The starting design is an 82-residue helical minibinder set against a peptidase M15B domain-containing protein from a Verrucomicrobiota bacterium.

Target: MSQAKYDERTEQHIASLQPDFADRVRQWLAECRQQGLNPYIHFGSRSIEEQRKLRQKFLAGGPKAVDPERSYHCYGRAFDWVNITDADGGDAGLAWDDDKTYAKGTHIGAQFQIVGIGSGDNDHLQDARFGTFADLPRSEFGSFPA

Starting design: SKKERLLEKLEEIFQKLIEEAGEDDEEQVELLENYYEKLKKIINKGNIEKAIQLLEKFDKKFPGYFEYFKELYKAIEDYFFQ

Predicted structure:
Amino acid sequence: MSQAKYDERTEQHIASLQPDFADRVRQWLAECRQQGLNPYIHFGSRSIEEQRKLRQKFLAGGPKAVDPERSYHCYGRAFDWVNITDADGGDAGLAWDDDKTYAKGTHIGAQFQIVGIGSGDNDHLQDARFGTFADLPRSEFGSFPA
Amino acid sequence: SKKERLLEKLEEIFQKLIEEAGEDDEEQVELLENYYEKLKKIINKGNIEKAIQLLEKFDKKFPGYFEYFKELYKAIEDYFFQ
Repeated sequence: MSQAKYDERTEQHIASLQPDFADRVRQWLAECRQQGLNPYIHFGSRSIEEQRKLRQKFLAGGPKAVDPERSYHCYGRAFDWVNITDADGGDAGLAWDDDKTYAKGTHIGAQFQIVGIGSGDNDHLQDARFGTFADLPRSEFGSFPA
Repeated sequence: SKKERLLEKLEEIFQKLIEEAGEDDEEQVELLENYYEKLKKIINKGNIEKAIQLLEKFDKKFPGYFEYFKELYKAIEDYFFQ
């Protein structure tokens, strides 16, 4: 996949977020690039129906997933990312297994009120302006830009 | 070899998964293909913990395909624990 295609999809996912958070994510992205990272954002907002299916999958023995009401993705307040490691011309590598790139991106996030959620899901970043799911605006639940 | 048979089995499962995902979303297909290439490299290094972590990372992002992911976990676990 080309860099231009990764950029197009990153912008699509950022555009799915609440506008104020999207602005900070764009600043995070620019700072990451200045510091030698090249993030691809492959997921932004998630529908309530999608999260409910993930929850049902967990209850049937799959990977851990919270109720939709507890997912920042369902409020347009979270995104998932991975670092692109190929700078030019070759196959663009995605650093799914590189904990150092994830740690660096999370560290950069602090200055933009963007925070990780700890071990187990290091590609997930969310809006630090809301300390827990209970602080998220209920009007934003399942209601974010298309 | 035992590893070659694992990789052949994984490819069979992934090809079916990719075919099904291609009906839904081009981005999903491209993620799956890149992801599978990375998984093969991790398996060739013999790192079961990283291989399972990578599968879980992918599995948790897609609400469907549960049976395919169960097959992938089983194939990898059988290889490392047999």

All structures and binding effects here come from computation, not measurement, and may be mistaken.

The binder's second helix lies along the target's R9, H13, Y40, H42 and W96. Its third helix offers lysines to the target's aspartates, and the following loop and fourth helix meet the stretch from target K53 to P63. Every mutation is in the binder and is compared with the running best, initially the starting design.

What does K60R do in the third helix? Predicted affinity is essentially unchanged, and the starting design stays. Like lysine, arginine rests on target P63 and hydrogen-bonds to the backbone of target G120, so either long, basic side chain seems to serve. Binder K50 loses its hydrogen bond to target D97 at no evident net cost.

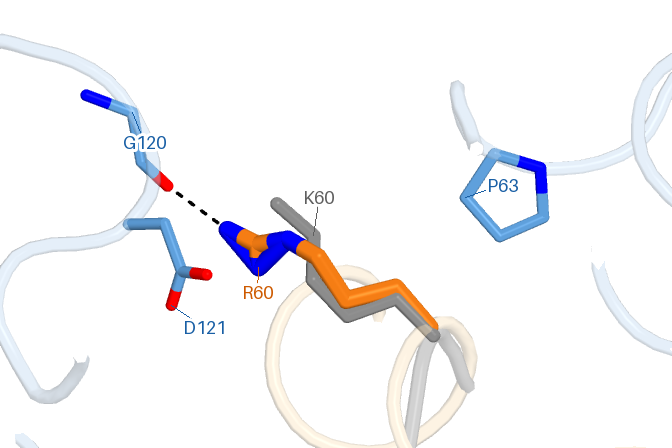
K60R near target P63, G120 and D121, with the old side chain gray, the new one orange and target residues blue. Throughout, dashed lines are the polar contacts of just the one model drawn; the text counts only contacts that most of the models share.

How does E30S fare in the second helix? Predicted affinity falls sharply. The glutamate lay against target M1 and formed a salt bridge with target R9, and the variant cannot be placed reliably. Serine is short and neutral, so the missing charge partner for R9 is a likely cause.

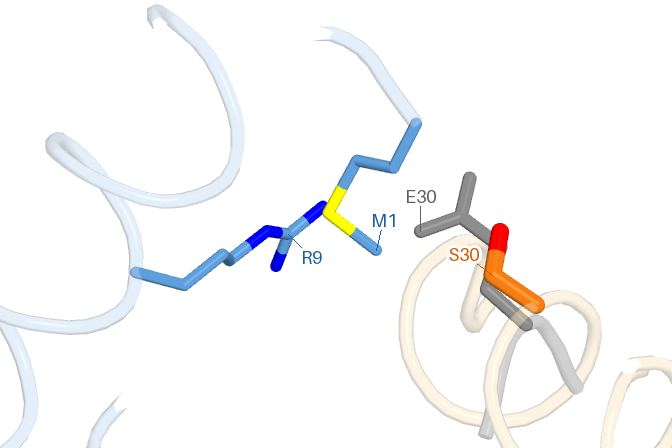
E30S beside target M1 and R9.

What follows from L31F/N34I? The pair scores far below the running best, with no dependable binding geometry. Binder L31 nestled among target Y40, H42 and W96, while binder N34 touched target L94 and hydrogen-bonded to W96 and the A92 backbone. Phenylalanine may crowd the aromatic patch, and isoleucine's side chain cannot hydrogen-bond, but their effects cannot be separated.

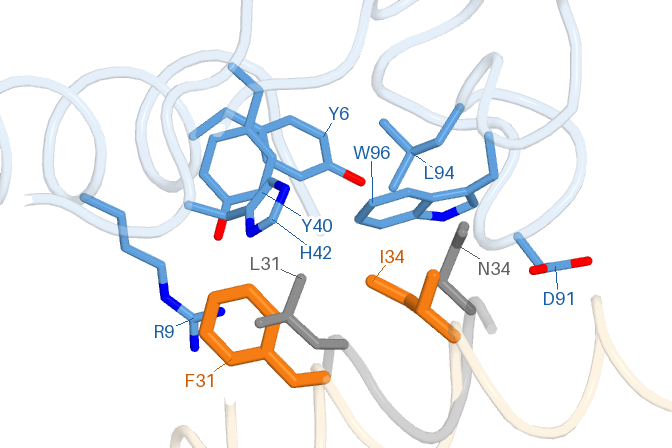
L31F/N34I near target Y40, H42, L94 and W96.

Does E26Q/K50R make a difference? Predicted affinity holds about level, and neither mutation is kept. Glutamine gives up binder E26's salt bridge with target R9, suggesting that this link is dispensable. In the third helix, arginine preserves K50's salt bridge with target D99 and hydrogen bond to the D97 backbone, while also leaning on D97.

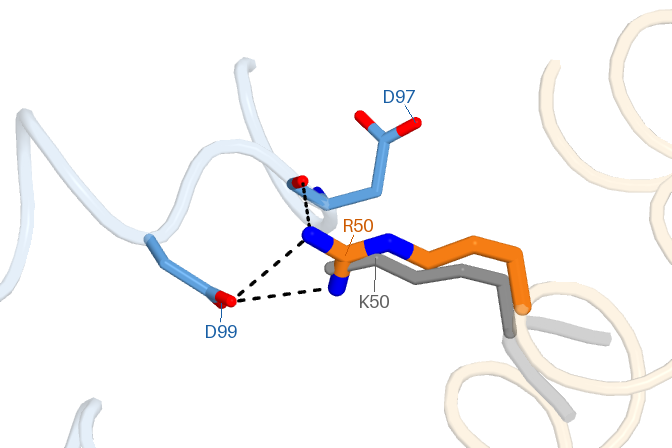
K50R beside target D97 and D99.

What about L54F in the third helix? Predicted affinity is much lower. The leucine sat against target W96, and the variant's placement is uncertain. Both side chains are hydrophobic, so the probable trouble is shape: a rigid ring may not fit where leucine did.

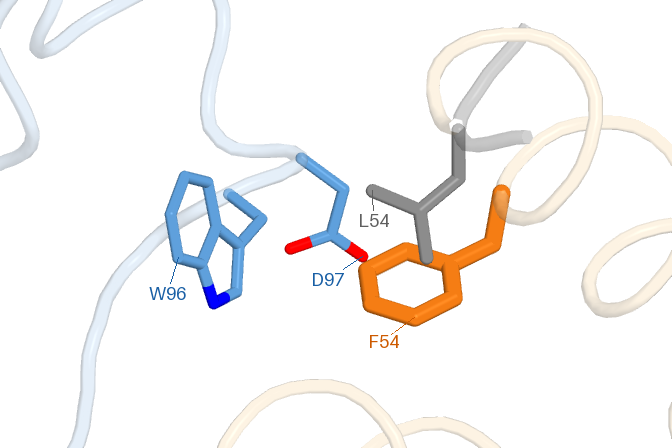
L54F beside target W96 and D97.

How does E27T/D59R compare? It scores far below the running best and yields no trustworthy arrangement. Binder E27 lay against target R9 and H13 and hydrogen-bonded to H13 and Y40, a reach threonine lacks. Binder D59 formed a salt bridge with target K57, where arginine would bring like charges together. Either mutation could be responsible.

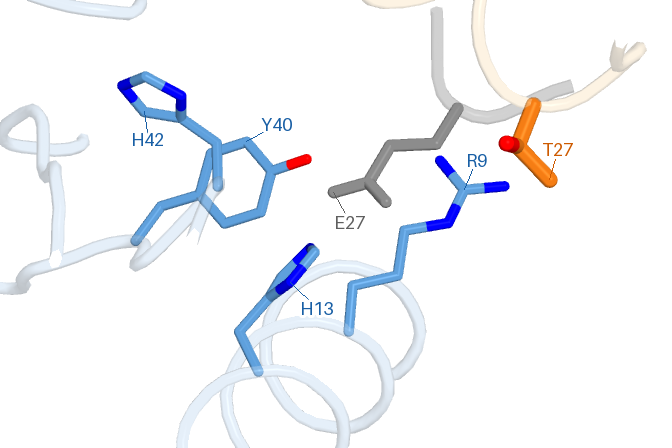
E27T near target R9, H13, Y40 and H42, with the variant laid onto the earlier design's pose.

What happens with K50I/K60R? Predicted affinity hardly moves, so the starting design remains. Isoleucine loses K50's bonds to target D97 and D99 and only grazes D97, which binder I42 also stops touching. R60 keeps its earlier contacts and adds a salt bridge with target D121. The gain may offset the losses, or these contacts may all matter little.

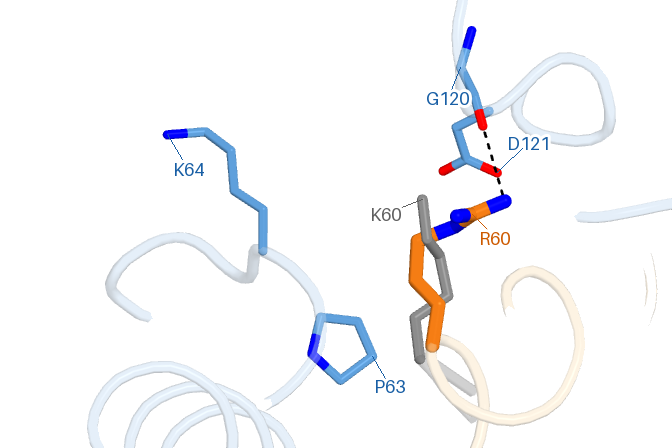
K60R near target P63, K64, G120 and D121.

Where does E30I/K38Y land? Predicted affinity falls steeply, and the complex is poorly defined. Both mutations remove salt bridges from the second helix, E30's with target R9 and K38's with target D97. The result agrees with round 2 in suggesting that position 30 needs an acid, though the tyrosine may contribute.

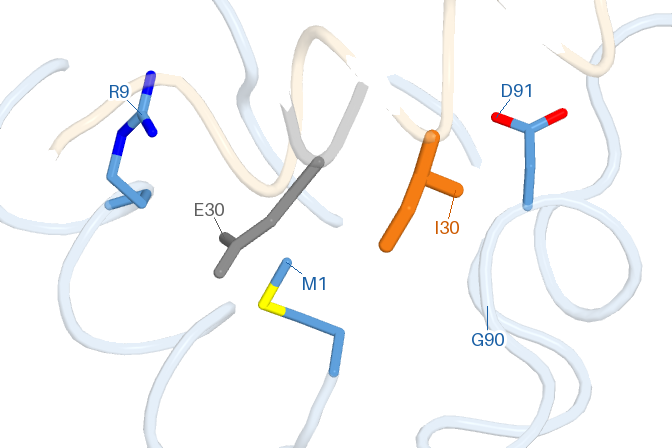
E30I near target M1, R9, G90 and D91.

What does D59E/F66E bring? Predicted affinity is lower. Binder D59 held target K57 through both a salt bridge and its backbone, but E59 makes no lasting contact. In the fourth helix, F66 covered target K57 and A60 through G62, whereas E66 merely brushes target P63 and K64. Binder K60, F62 and P63 also lose contacts, so the whole segment appears to loosen.

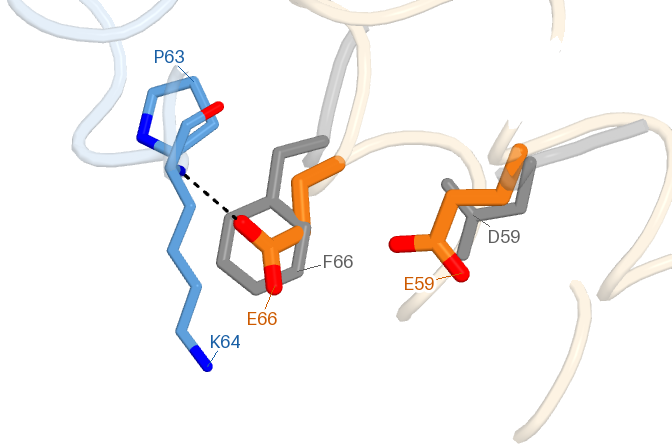
D59E/F66E near target P63 and K64, with the old binder laid onto the new pose.

How does L31Y turn out? It scores far below the running best, with no reliable placement. This time position 31 changes alone. Together with round 3, the result suggests that the space among target Y40, H42 and W96 suits leucine and is too tight for an aromatic ring.

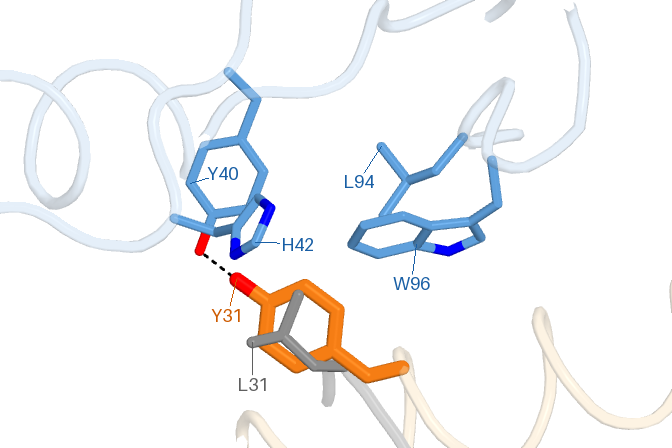
L31Y among target Y40, H42, L94 and W96.

What comes of E26D/N34F? Predicted affinity drops heavily, and the binder's position becomes uncertain. Aspartate shortens the side chain that reached target R9, while phenylalanine replaces N34's hydrogen-bonding amide with a ring beside target A92, L94 and W96. Since round 4 tolerated losing E26's salt bridge, N34F is the likelier cause, though it is not isolated.

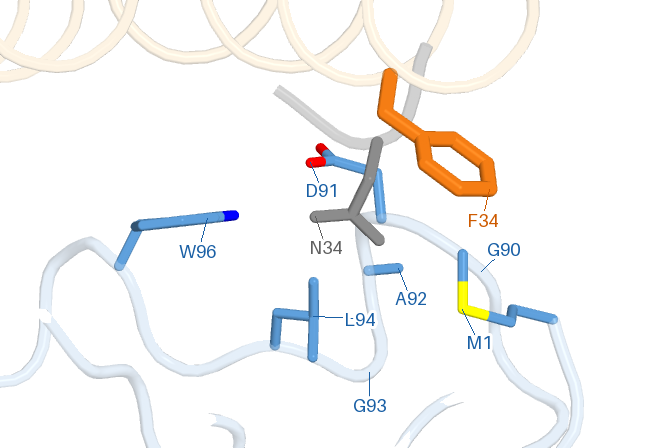
N34F near target D91, A92, L94 and W96.

What is the effect of F66W? Predicted affinity falls. The phenylalanine lay over target K57, A60, G61 and G62, and no clear geometry emerges for tryptophan. That largely backbone surface may have no good place for a larger ring.

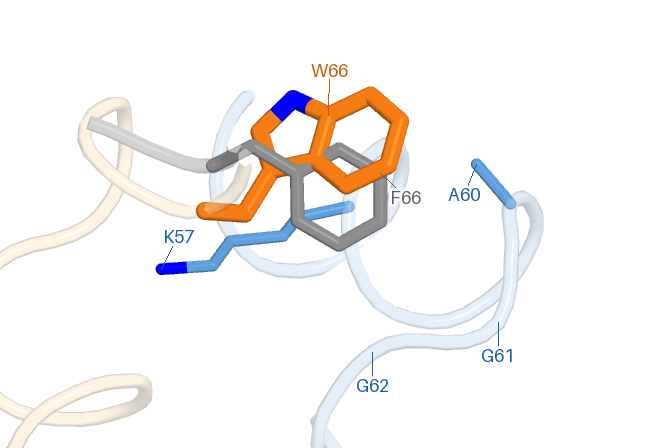
F66W near target K57, A60, G61 and G62, with the variant laid onto the earlier design's pose.

How does E30D fare? Predicted affinity rises, and this becomes the running best. Aspartate keeps both the contact with target M1 and the salt bridge with target R9, while binder F66 slips off target K57. The contacts do not explain the gain, but a shorter acid may pair with R9 at less cost in flexibility. Unlike serine and isoleucine, it retains the charge.

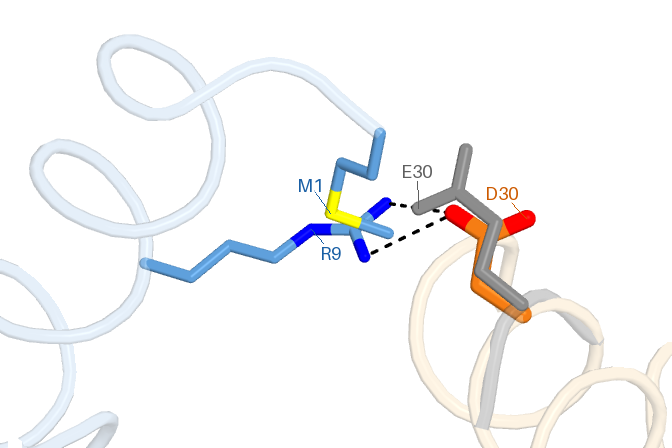
E30D beside target M1 and R9.

What does D59I/G64N do? It scores below the running best, which now carries D30. Isoleucine still touches target P63 but loses D59's bonds to target K57. In the binder's loop, N64 hydrogen-bonds to that lysine, as G64's backbone did. Although binder F66 gains contact with target P63, binder K60, F62 and P63 lose contacts as in round 9, pointing to position 59 as a support for this segment.

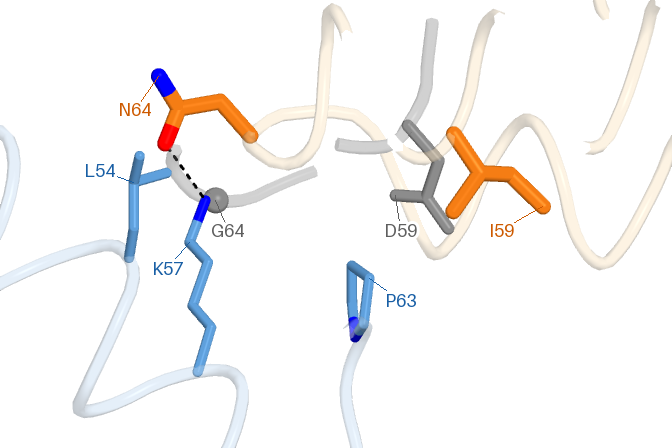
D59I/G64N near target L54, K57 and P63.

And E27R/F69R? Predicted affinity is far lower, without a dependable model of the complex. Binder F69 only skimmed target K57, whereas E27 hydrogen-bonded to target H13 and Y40 beside R9. Both arginines bring positive charge toward basic target residues. Losing E27 is plausibly the larger cost, but as in round 6 it does not change alone.

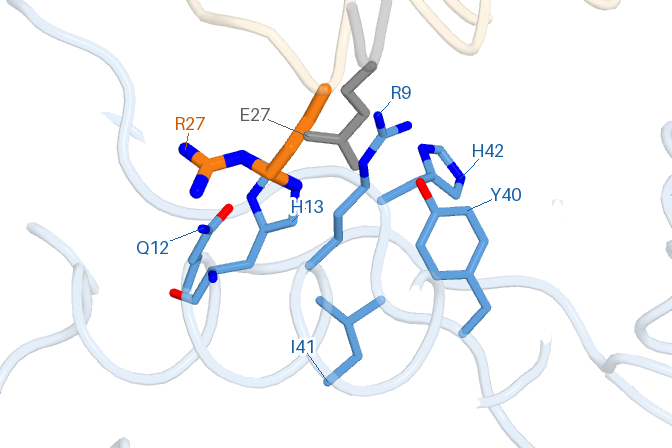
E27R near target R9, H13, Y40 and H42.

What results from N34S/K41L in the second helix? Predicted affinity is higher, and both mutations join D30 in the running best. Serine keeps the hydrogen bond to target W96 and exchanges contact with target L94 for contact with D91, including a bond to its backbone. Leucine surrenders K41's salt bridge with D91 and just brushes target A92, while binder F66 returns to target K57. A small polar residue seems to suit position 34 better than the hydrophobic ones tried, although the credit cannot be divided.

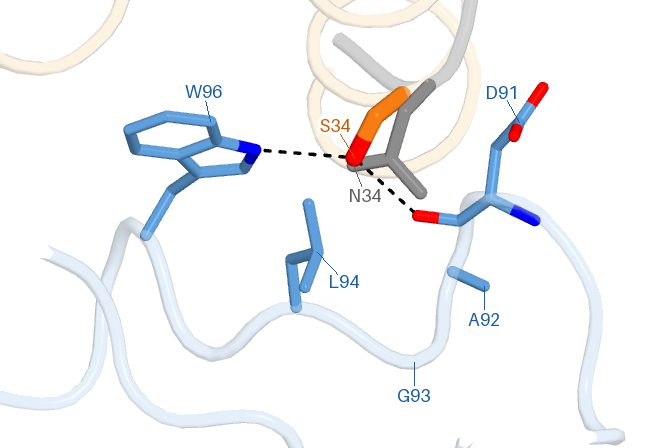
N34S near target D91, A92, L94 and W96.

How does Y35M/F66S compare? It scores far above the running best, and both mutations are carried forward. In the second helix, methionine touches target W96 as lightly as tyrosine did. Serine gives up F66's broad contact and only grazes target K57. Binder K61 gains contact with target H42 but loses salt bridges with target D80 and D121. These contacts do not explain so large a gain. Serine might let the binder settle more comfortably than a ring or glutamate does, or M35 might be responsible.

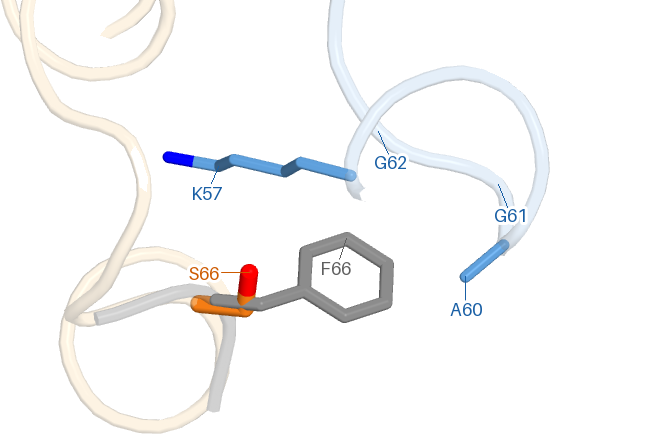
F66S near target K57, A60, G61 and G62.

What does D59E do on its own? Predicted affinity falls, and D59 stays. Glutamate touches target P63 but loses the salt bridge and backbone hydrogen bond to target K57. Binder K60, F62 and P63 again lose contacts, though binder K61 regains its bridge with target D80. The charge is unchanged, so aspartate's shorter reach appears to matter.

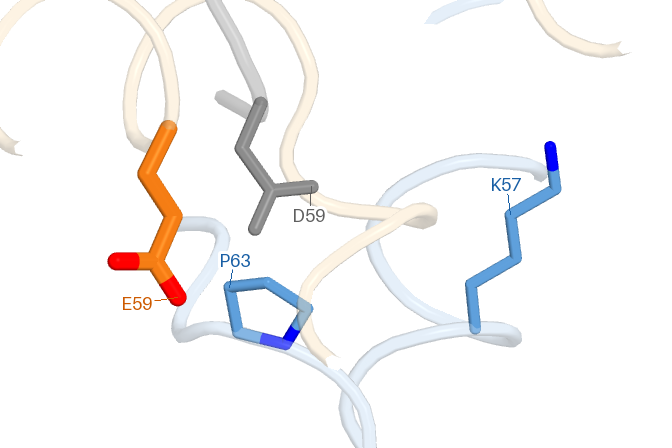
D59E beside target K57 and P63.

The best design overall comes from round 17 and carries E30D/N34S/Y35M/K41L/F66S. Its predicted affinity is far higher than the starting design's, and its interface is modelled with confidence.

Final design: SKKERLLEKLEEIFQKLIEEAGEDDEEQVDLLESMYEKLKLIINKGNIEKAIQLLEKFDKKFPGYSEYFKELYKAIEDYFFQ

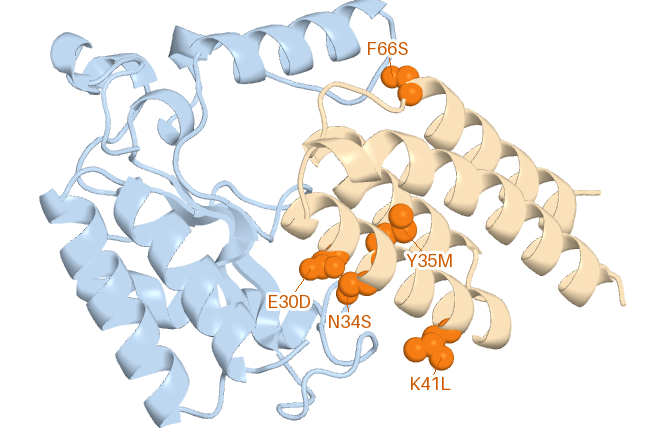
The final complex, with the target pale blue, the binder pale orange and side chains that differ from the start as orange spheres.

For this target, the predictions favor leucines at binder positions 31 and 54 against target W96, with L31 also meeting Y40 and H42. They favor aspartate at 30 for target R9 and at 59 for target K57, and probably glutamate at 27 for target H13 and Y40. Position 34 appears to want a small hydrogen-bonding side chain facing W96, and serine at 66 does well together with methionine at 35.

Binder K38, K57 and K61 pair with target D97 and D123 in the final model, though none is tested alone, while positions 26, 50 and 60 look more forgiving. The predictions argue against aromatic rings at 31 and 54, tryptophan at 66, a neutral residue at 30 and even a slightly longer acid at 59. With less certainty, they also disfavor hydrophobic bulk at 34 and positive charges facing the target's R9 or K57.